# Mutating a minibinder against an acyl carrier protein

The target is an acyl carrier protein from Maridesulfovibrio sp.

Target sequence: MRPTKTEIIEQVKQVTAQVMGLNSLKLKEEFHYIADLGTDSLSMLQIKLELEDLYDIDIPDEHITKISSIGSTGDYLLERLSEES

Starting binder: SYLAVEAIIRAVRRRIRILERIREEEEDEEDLKDVEEALRQLEELLKQLEELKASGSPNVREELEKIVNILQPVLRVFRRIREKFRRKKAAQ

Predicted structure:
Amino acid sequence: MRPTKTEIIEQVKQVTAQVMGLNSLKLKEEFHYIADLGTDSLSMLQIKLELEDLYDIDIPDEHITKISSIGSTGDYLLERLSEES
Amino acid sequence: SYLAVEAIIRAVRRRIRILERIREEEEDEEDLKDVEEALRQLEELLKQLEELKASGSPNVREELEKIVNILQPVLRVFRRIREKFRRKKAAQ
């Protein structure tokens, strides 16, 4: 069963909240990791690794700019999961 | 910060398990050499992470960042190995 974009966004929020020590209910799709959340490089790596493990994908370093916000991360994951089918 | 160490340990252990499965199925001797080297590097880094976790260091964040700097290029090698292996399996 393929996850919907809504389900992916919720999962990205949960992972982000867990890594950052934030309340996932206050996270919004438009939030940028650096500009809005102040995410540092170590936290970004943790988020990336957790998402890779959850979806069983590998996110190349050159794709890091595609996961700059919660929403863009959701779009990226949806696209990657379509390609892996 | 110790939570970050634990998260990285989980991620490294998962990648070691993936490489161990690839090693069992890989038939190309040169590709097997790449898998064995990546395993050696990840296992060494895992040992360092576990020692950091056990150390009780007041500088755990700084020490973790040093290990992560070495880990990231090894993760890039891991991704190349896994992608190559997946492509070979898809071609069969």

Every structure and binding outcome described here was computed, not measured.

## Helix 3 and the adjoining helix 1

The first mutant was L75E+R79I, in binder helix 3. L75 had grazed target L49, while R79 lay against target D58 and P60, near K48, and formed a salt bridge with D61. Applied to the parent, the starting design, the pair strongly disfavored predicted binding. I79 kept the packing but lost the bridge, and E75 sat near target E52, where like charges probably repelled. Either mutation could have been responsible.

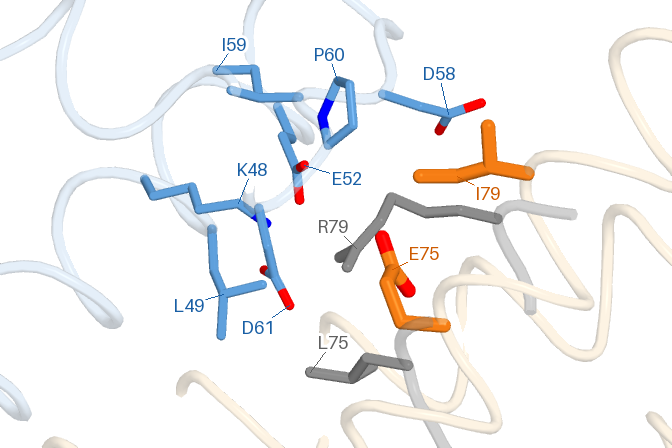
L75E+R79I near target K48, E52 and D61, with old side chains gray, new ones orange and target residues blue. Here and below, any dashes link polar atoms that lie close in one sampled model; the discussion ignores those that don't recur across predictions.

A11H enlarged a helix 1 alanine that rested on target L49. Seemingly, the mutant's predicted affinity was about the same as the parent's. H11 kept that contact and hydrogen-bonded to target E50 and D53, perhaps only repaying the cost of taking those acids out of water. The parent was retained.

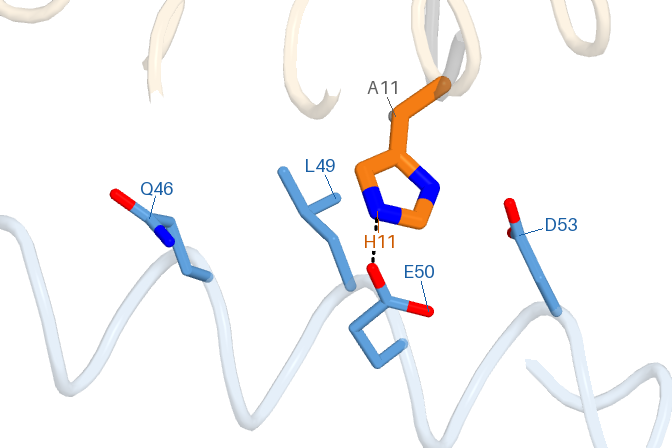
A11H with target L49, E50 and D53.

R86V replaced an arginine late in helix 3 that bound both the side chain and backbone of target D56. It weakened predicted binding. Short, uncharged V86 made no lasting contact, which suggests that the arginine's reach had been useful.

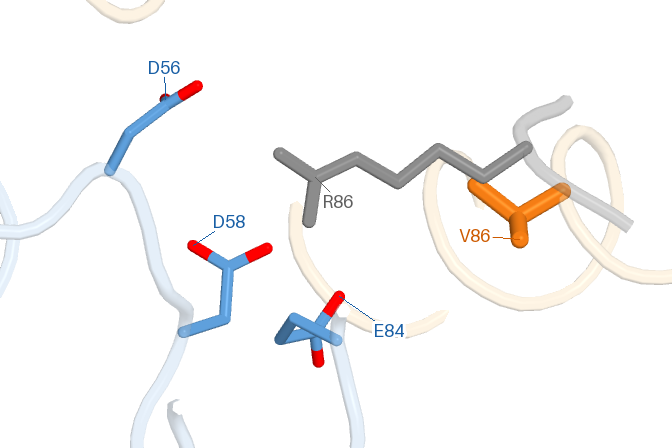
R86V with target D56 and D58.

L64F+R76Y changed helix 3 where L64 touched target L42 and R76 paired with target D61. Applied to the parent, it greatly disfavored modelled binding. F64 still met L42, but Y76 only skimmed D61, and binder V68 shifted from target L45 to L42. The ring at 64 may have crowded its neighbors, though it was not tested alone.

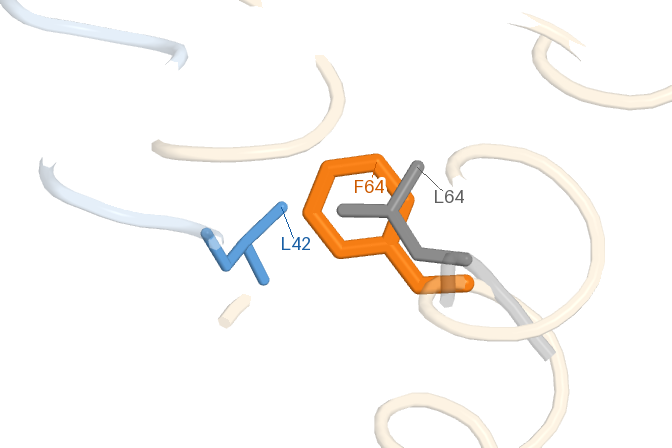
L64F beside target L42.

R76Q changed only the arginine paired with target D61. The mutant's computed affinity seemed about equal to the parent's, and it was not adopted. Q76 merely brushed target D61 and E62. The salt bridge therefore looked dispensable, pointing suspicion for the previous result toward the aromatic rings.

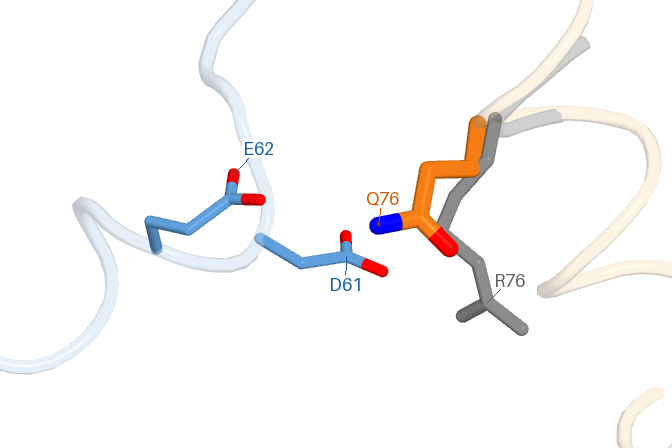
R76Q with target D61 and E62.

## The face of helix 1

A4Y replaced an alanine near the binder's N terminus that just reached target Q46. It weakened predicted binding. Y4 lay against target L42 and S43 and hydrogen-bonded to S43, while neighboring binder residues also gained packing. These contacts did not explain the decline.

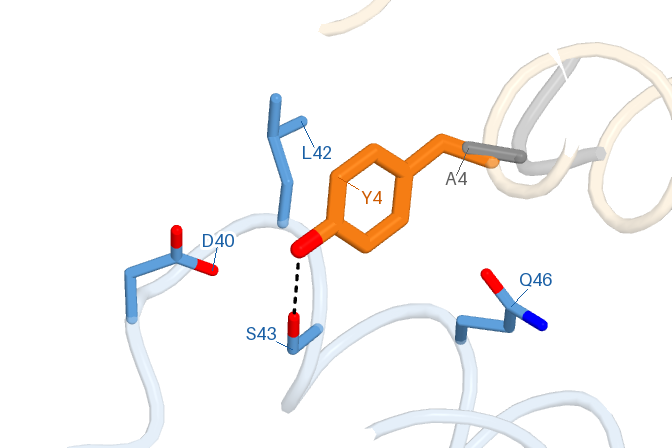
A4Y with target L42, S43 and Q46.

R14F removed a helix 1 arginine that leaned on target D53 and formed salt bridges with D53 and D56. Applied to the parent, it strongly disfavored predicted binding. F14 still rested on D53, but probably covered the acid without offering it a compensating charge.

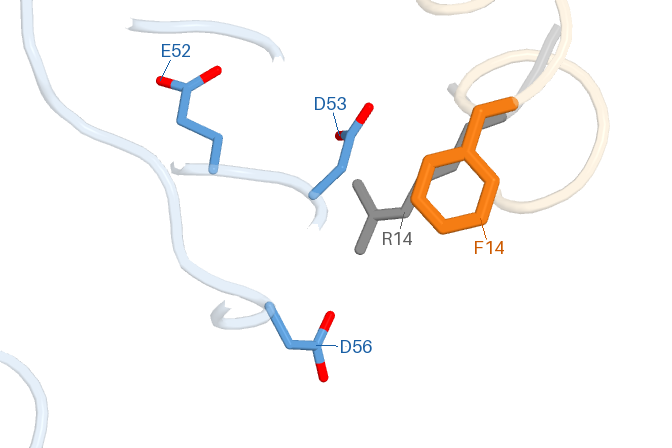
R14F with target D53 and D56.

R15S+F78L altered both binding helices. R15 had paired with target E52 and D53, and F78 had lightly touched target D58. Seemingly, the mutant's predicted affinity was far below the parent's. Neither new residue held a contact, and binder R79 lost its bridge to target D61. Removing the charge at 15 plausibly contributed, though the mutations were confounded.

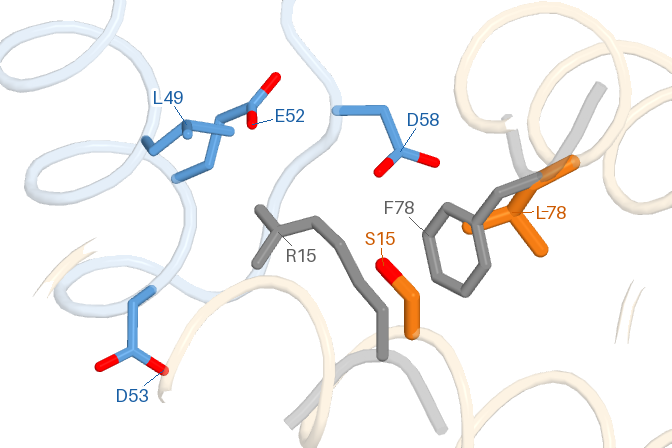
R15S+F78L with target E52, D53 and D58.

## The leucine patch and the acidic rim

V68P+R76F changed the helix 3 residues that met target L45 and D61, respectively. It weakened modelled binding. P68 touched target S41, L42 and L45, F76 made no stable contact, and binder R61 lost its hold on target D40 and L42. Proline lacks the backbone NH that a helix needs, so distortion was a plausible cause, although F76 could have contributed.

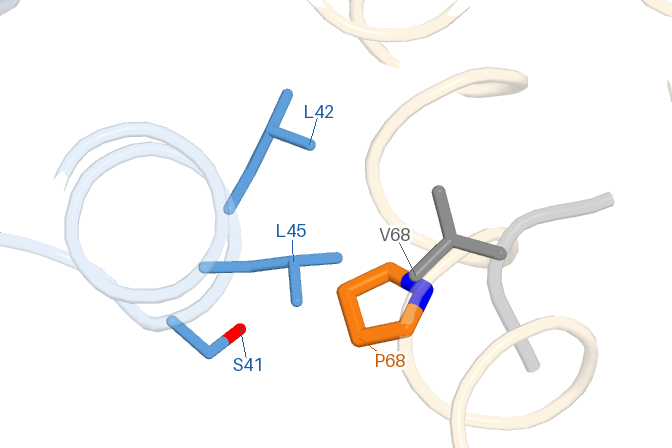
V68P with target S41, L42 and L45.

R14Y returned to the arginine bridging target D53 and D56. Applied to the parent, it disfavored predicted binding, though less severely than R14F. Y14 likewise packed against D53 without salt bridges. Its hydroxyl may have suited the polar surroundings better, but neither ring could supply the charge.

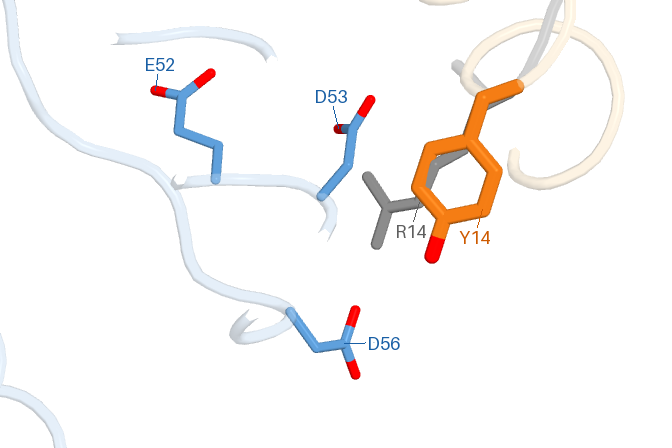
R14Y with target D53 and D56.

R15Y replaced the neighboring arginine, the partner of target E52 and D53. The mutant's computed affinity appeared much lower than the parent's. Its position on the target could not be modelled reliably, so no new contacts could be assigned. Together with the serine-containing mutant, this suggested a need for positive charge at 15.

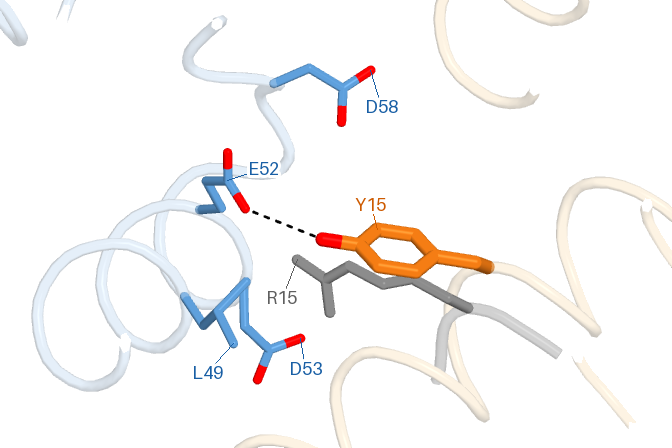
R15Y with target E52 and D53.

L75F enlarged the helix 3 leucine that grazed target L49. It weakened predicted binding. F75 packed more fully against L49, but the bridges from binder R15 to target D53 and from binder R79 to target D61 disappeared. The ring may have gained its contact by nudging the surrounding surfaces out of alignment.

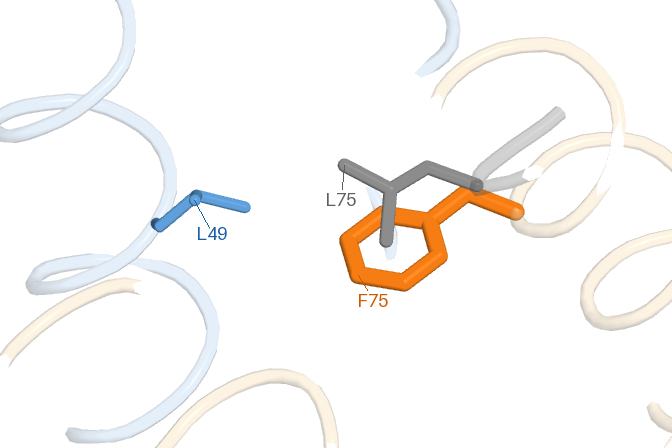
L75F beside target L49.

R14Y+V68G altered the arginine bridging target D53 and D56 and the valine resting on target L45. Applied to the parent, it heavily disfavored predicted binding, more than R14Y alone had. Y14 again kept only its packing on D53, and G68 scarcely reached L45. Glycine probably added to the loss by removing hydrophobic contact and loosening helix 3.

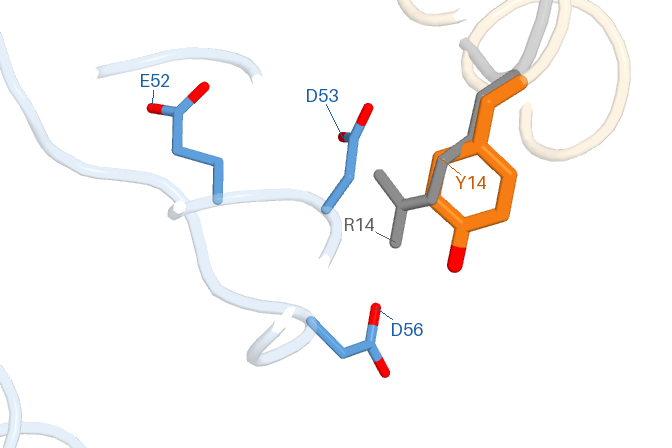
R14Y near target E52, D53 and D56.

F78L+E83A changed two helix 3 residues: F78 had skimmed target D58, and E83 had no persistent contact. Seemingly, the mutant's predicted affinity was lower than the parent's. Neither replacement engaged the target, although binder R82 gained packing on D58. The contacts gave no clear explanation.

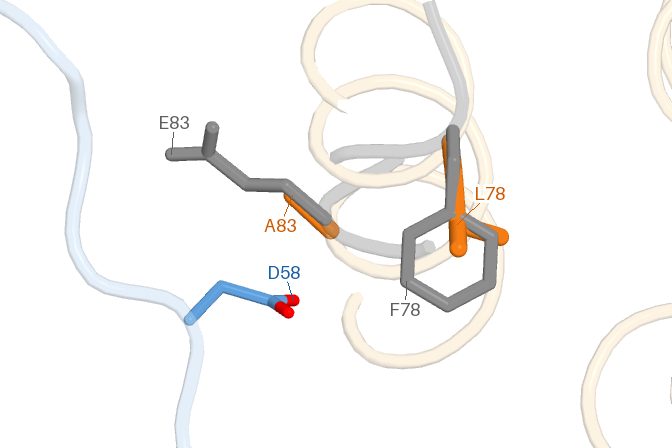
F78L+E83A near target D58.

## Around target L42, L49 and E52

A4M+R79Y was also made on the starting design. A4 had just reached target Q46, while R79 had packed on target D58 and P60 and bridged to D61, close to the positive K48. The pair improved predicted binding and became the parent. M4 met target L42. Y79 kept the packing, extended it to target E52, and hydrogen-bonded to K48 and E52. Binder A7, E65 and V68 gained packing, while R10 lost its bridge to target E50.

Flexible methionine may have fitted where the earlier Y4 did not. Tyrosine at 79 probably relieved repulsion from K48 while making hydrogen bonds that the earlier I79 could not. Neither mutation was tested alone, so the credit belonged to the pair.

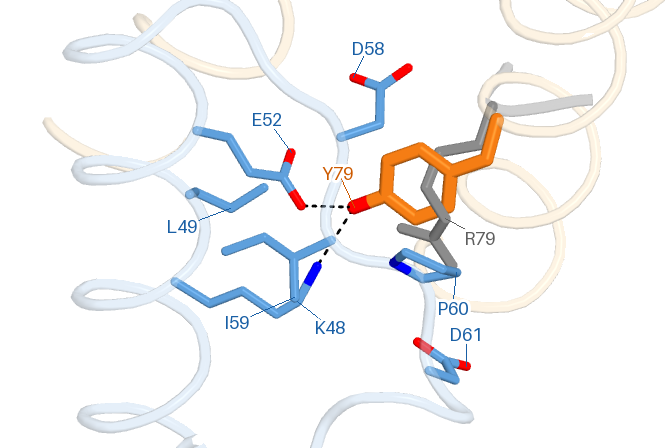
R79Y with target K48, E52, D58 and P60.

M4L+R61Y changed two residues that touched target L42, with R61, in helix 3, also forming a salt bridge to target D40. Applied to the new parent, it strongly disfavored modelled binding and was dropped. L4 touched target L42 and Q46, and Y61 stayed on L42 but offered D40 only a hydrogen bond. The lost charge or leucine's branched shape could have been responsible.

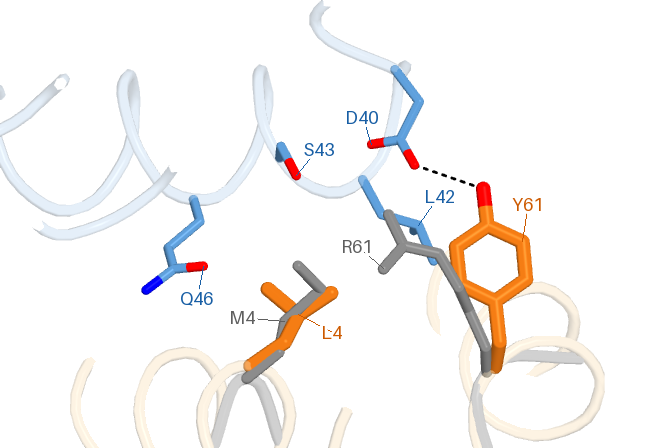
M4L+R61Y with target D40, L42 and Q46.

I8F enlarged a helix 1 residue that had no lasting contact with the target. Seemingly, the mutant's predicted affinity was higher than the parent's, and the mutation was kept. F8 settled against target L45, Q46 and L49, probably filling hydrophobic space that isoleucine had left empty. Binder Q72 gained packing on L45 as V68 left it, and L75 closed onto L49. Binder R86 lost its hydrogen bond to the backbone of target D56.

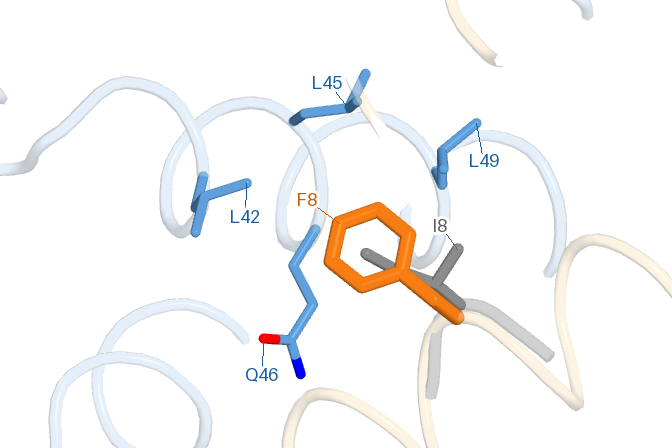
I8F with target L45, Q46 and L49.

## What the target wants from a binder

The best design was A4M+I8F+R79Y. It was predicted to bind far better than the starting design, with a confidently modelled interface.

Final sequence: SYLMVEAFIRAVRRRIRILERIREEEEDEEDLKDVEEALRQLEELLKQLEELKASGSPNVREELEKIVNILQPVLRVFYRIREKFRRKKAAQ

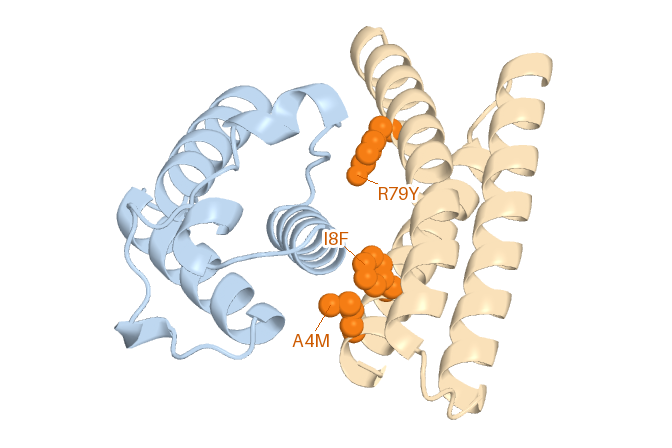
The final complex, with the target pale blue, the binder pale orange and the mutated side chains as orange spheres.

The predictions favored well-fitted hydrophobic cover for target L42, L45 and L49. Binder F8 gave the clearest gain, supported by M4, A11, L64, V68 and L75. Extra bulk was not generally rewarded: Y4 and F75 added contacts yet lowered predicted affinity.

Along the target's acidic rim, the predictions favored arginines at binder positions 14 and 15, facing target E52, D53 and D56. Binder R61 and R82 also kept their salt bridges, and R86 was better left in place, whereas R76 could become glutamine. At binder position 79, between target K48 and E52, a neutral, hydrogen-bonding tyrosine was favored in combination with M4.

The predictions argued against aromatic replacements for binder R14 or R15. Less certainly, since these came only in double mutants, they also argued against glycine or proline at binder position 68 and an acid at 75, next to target E52.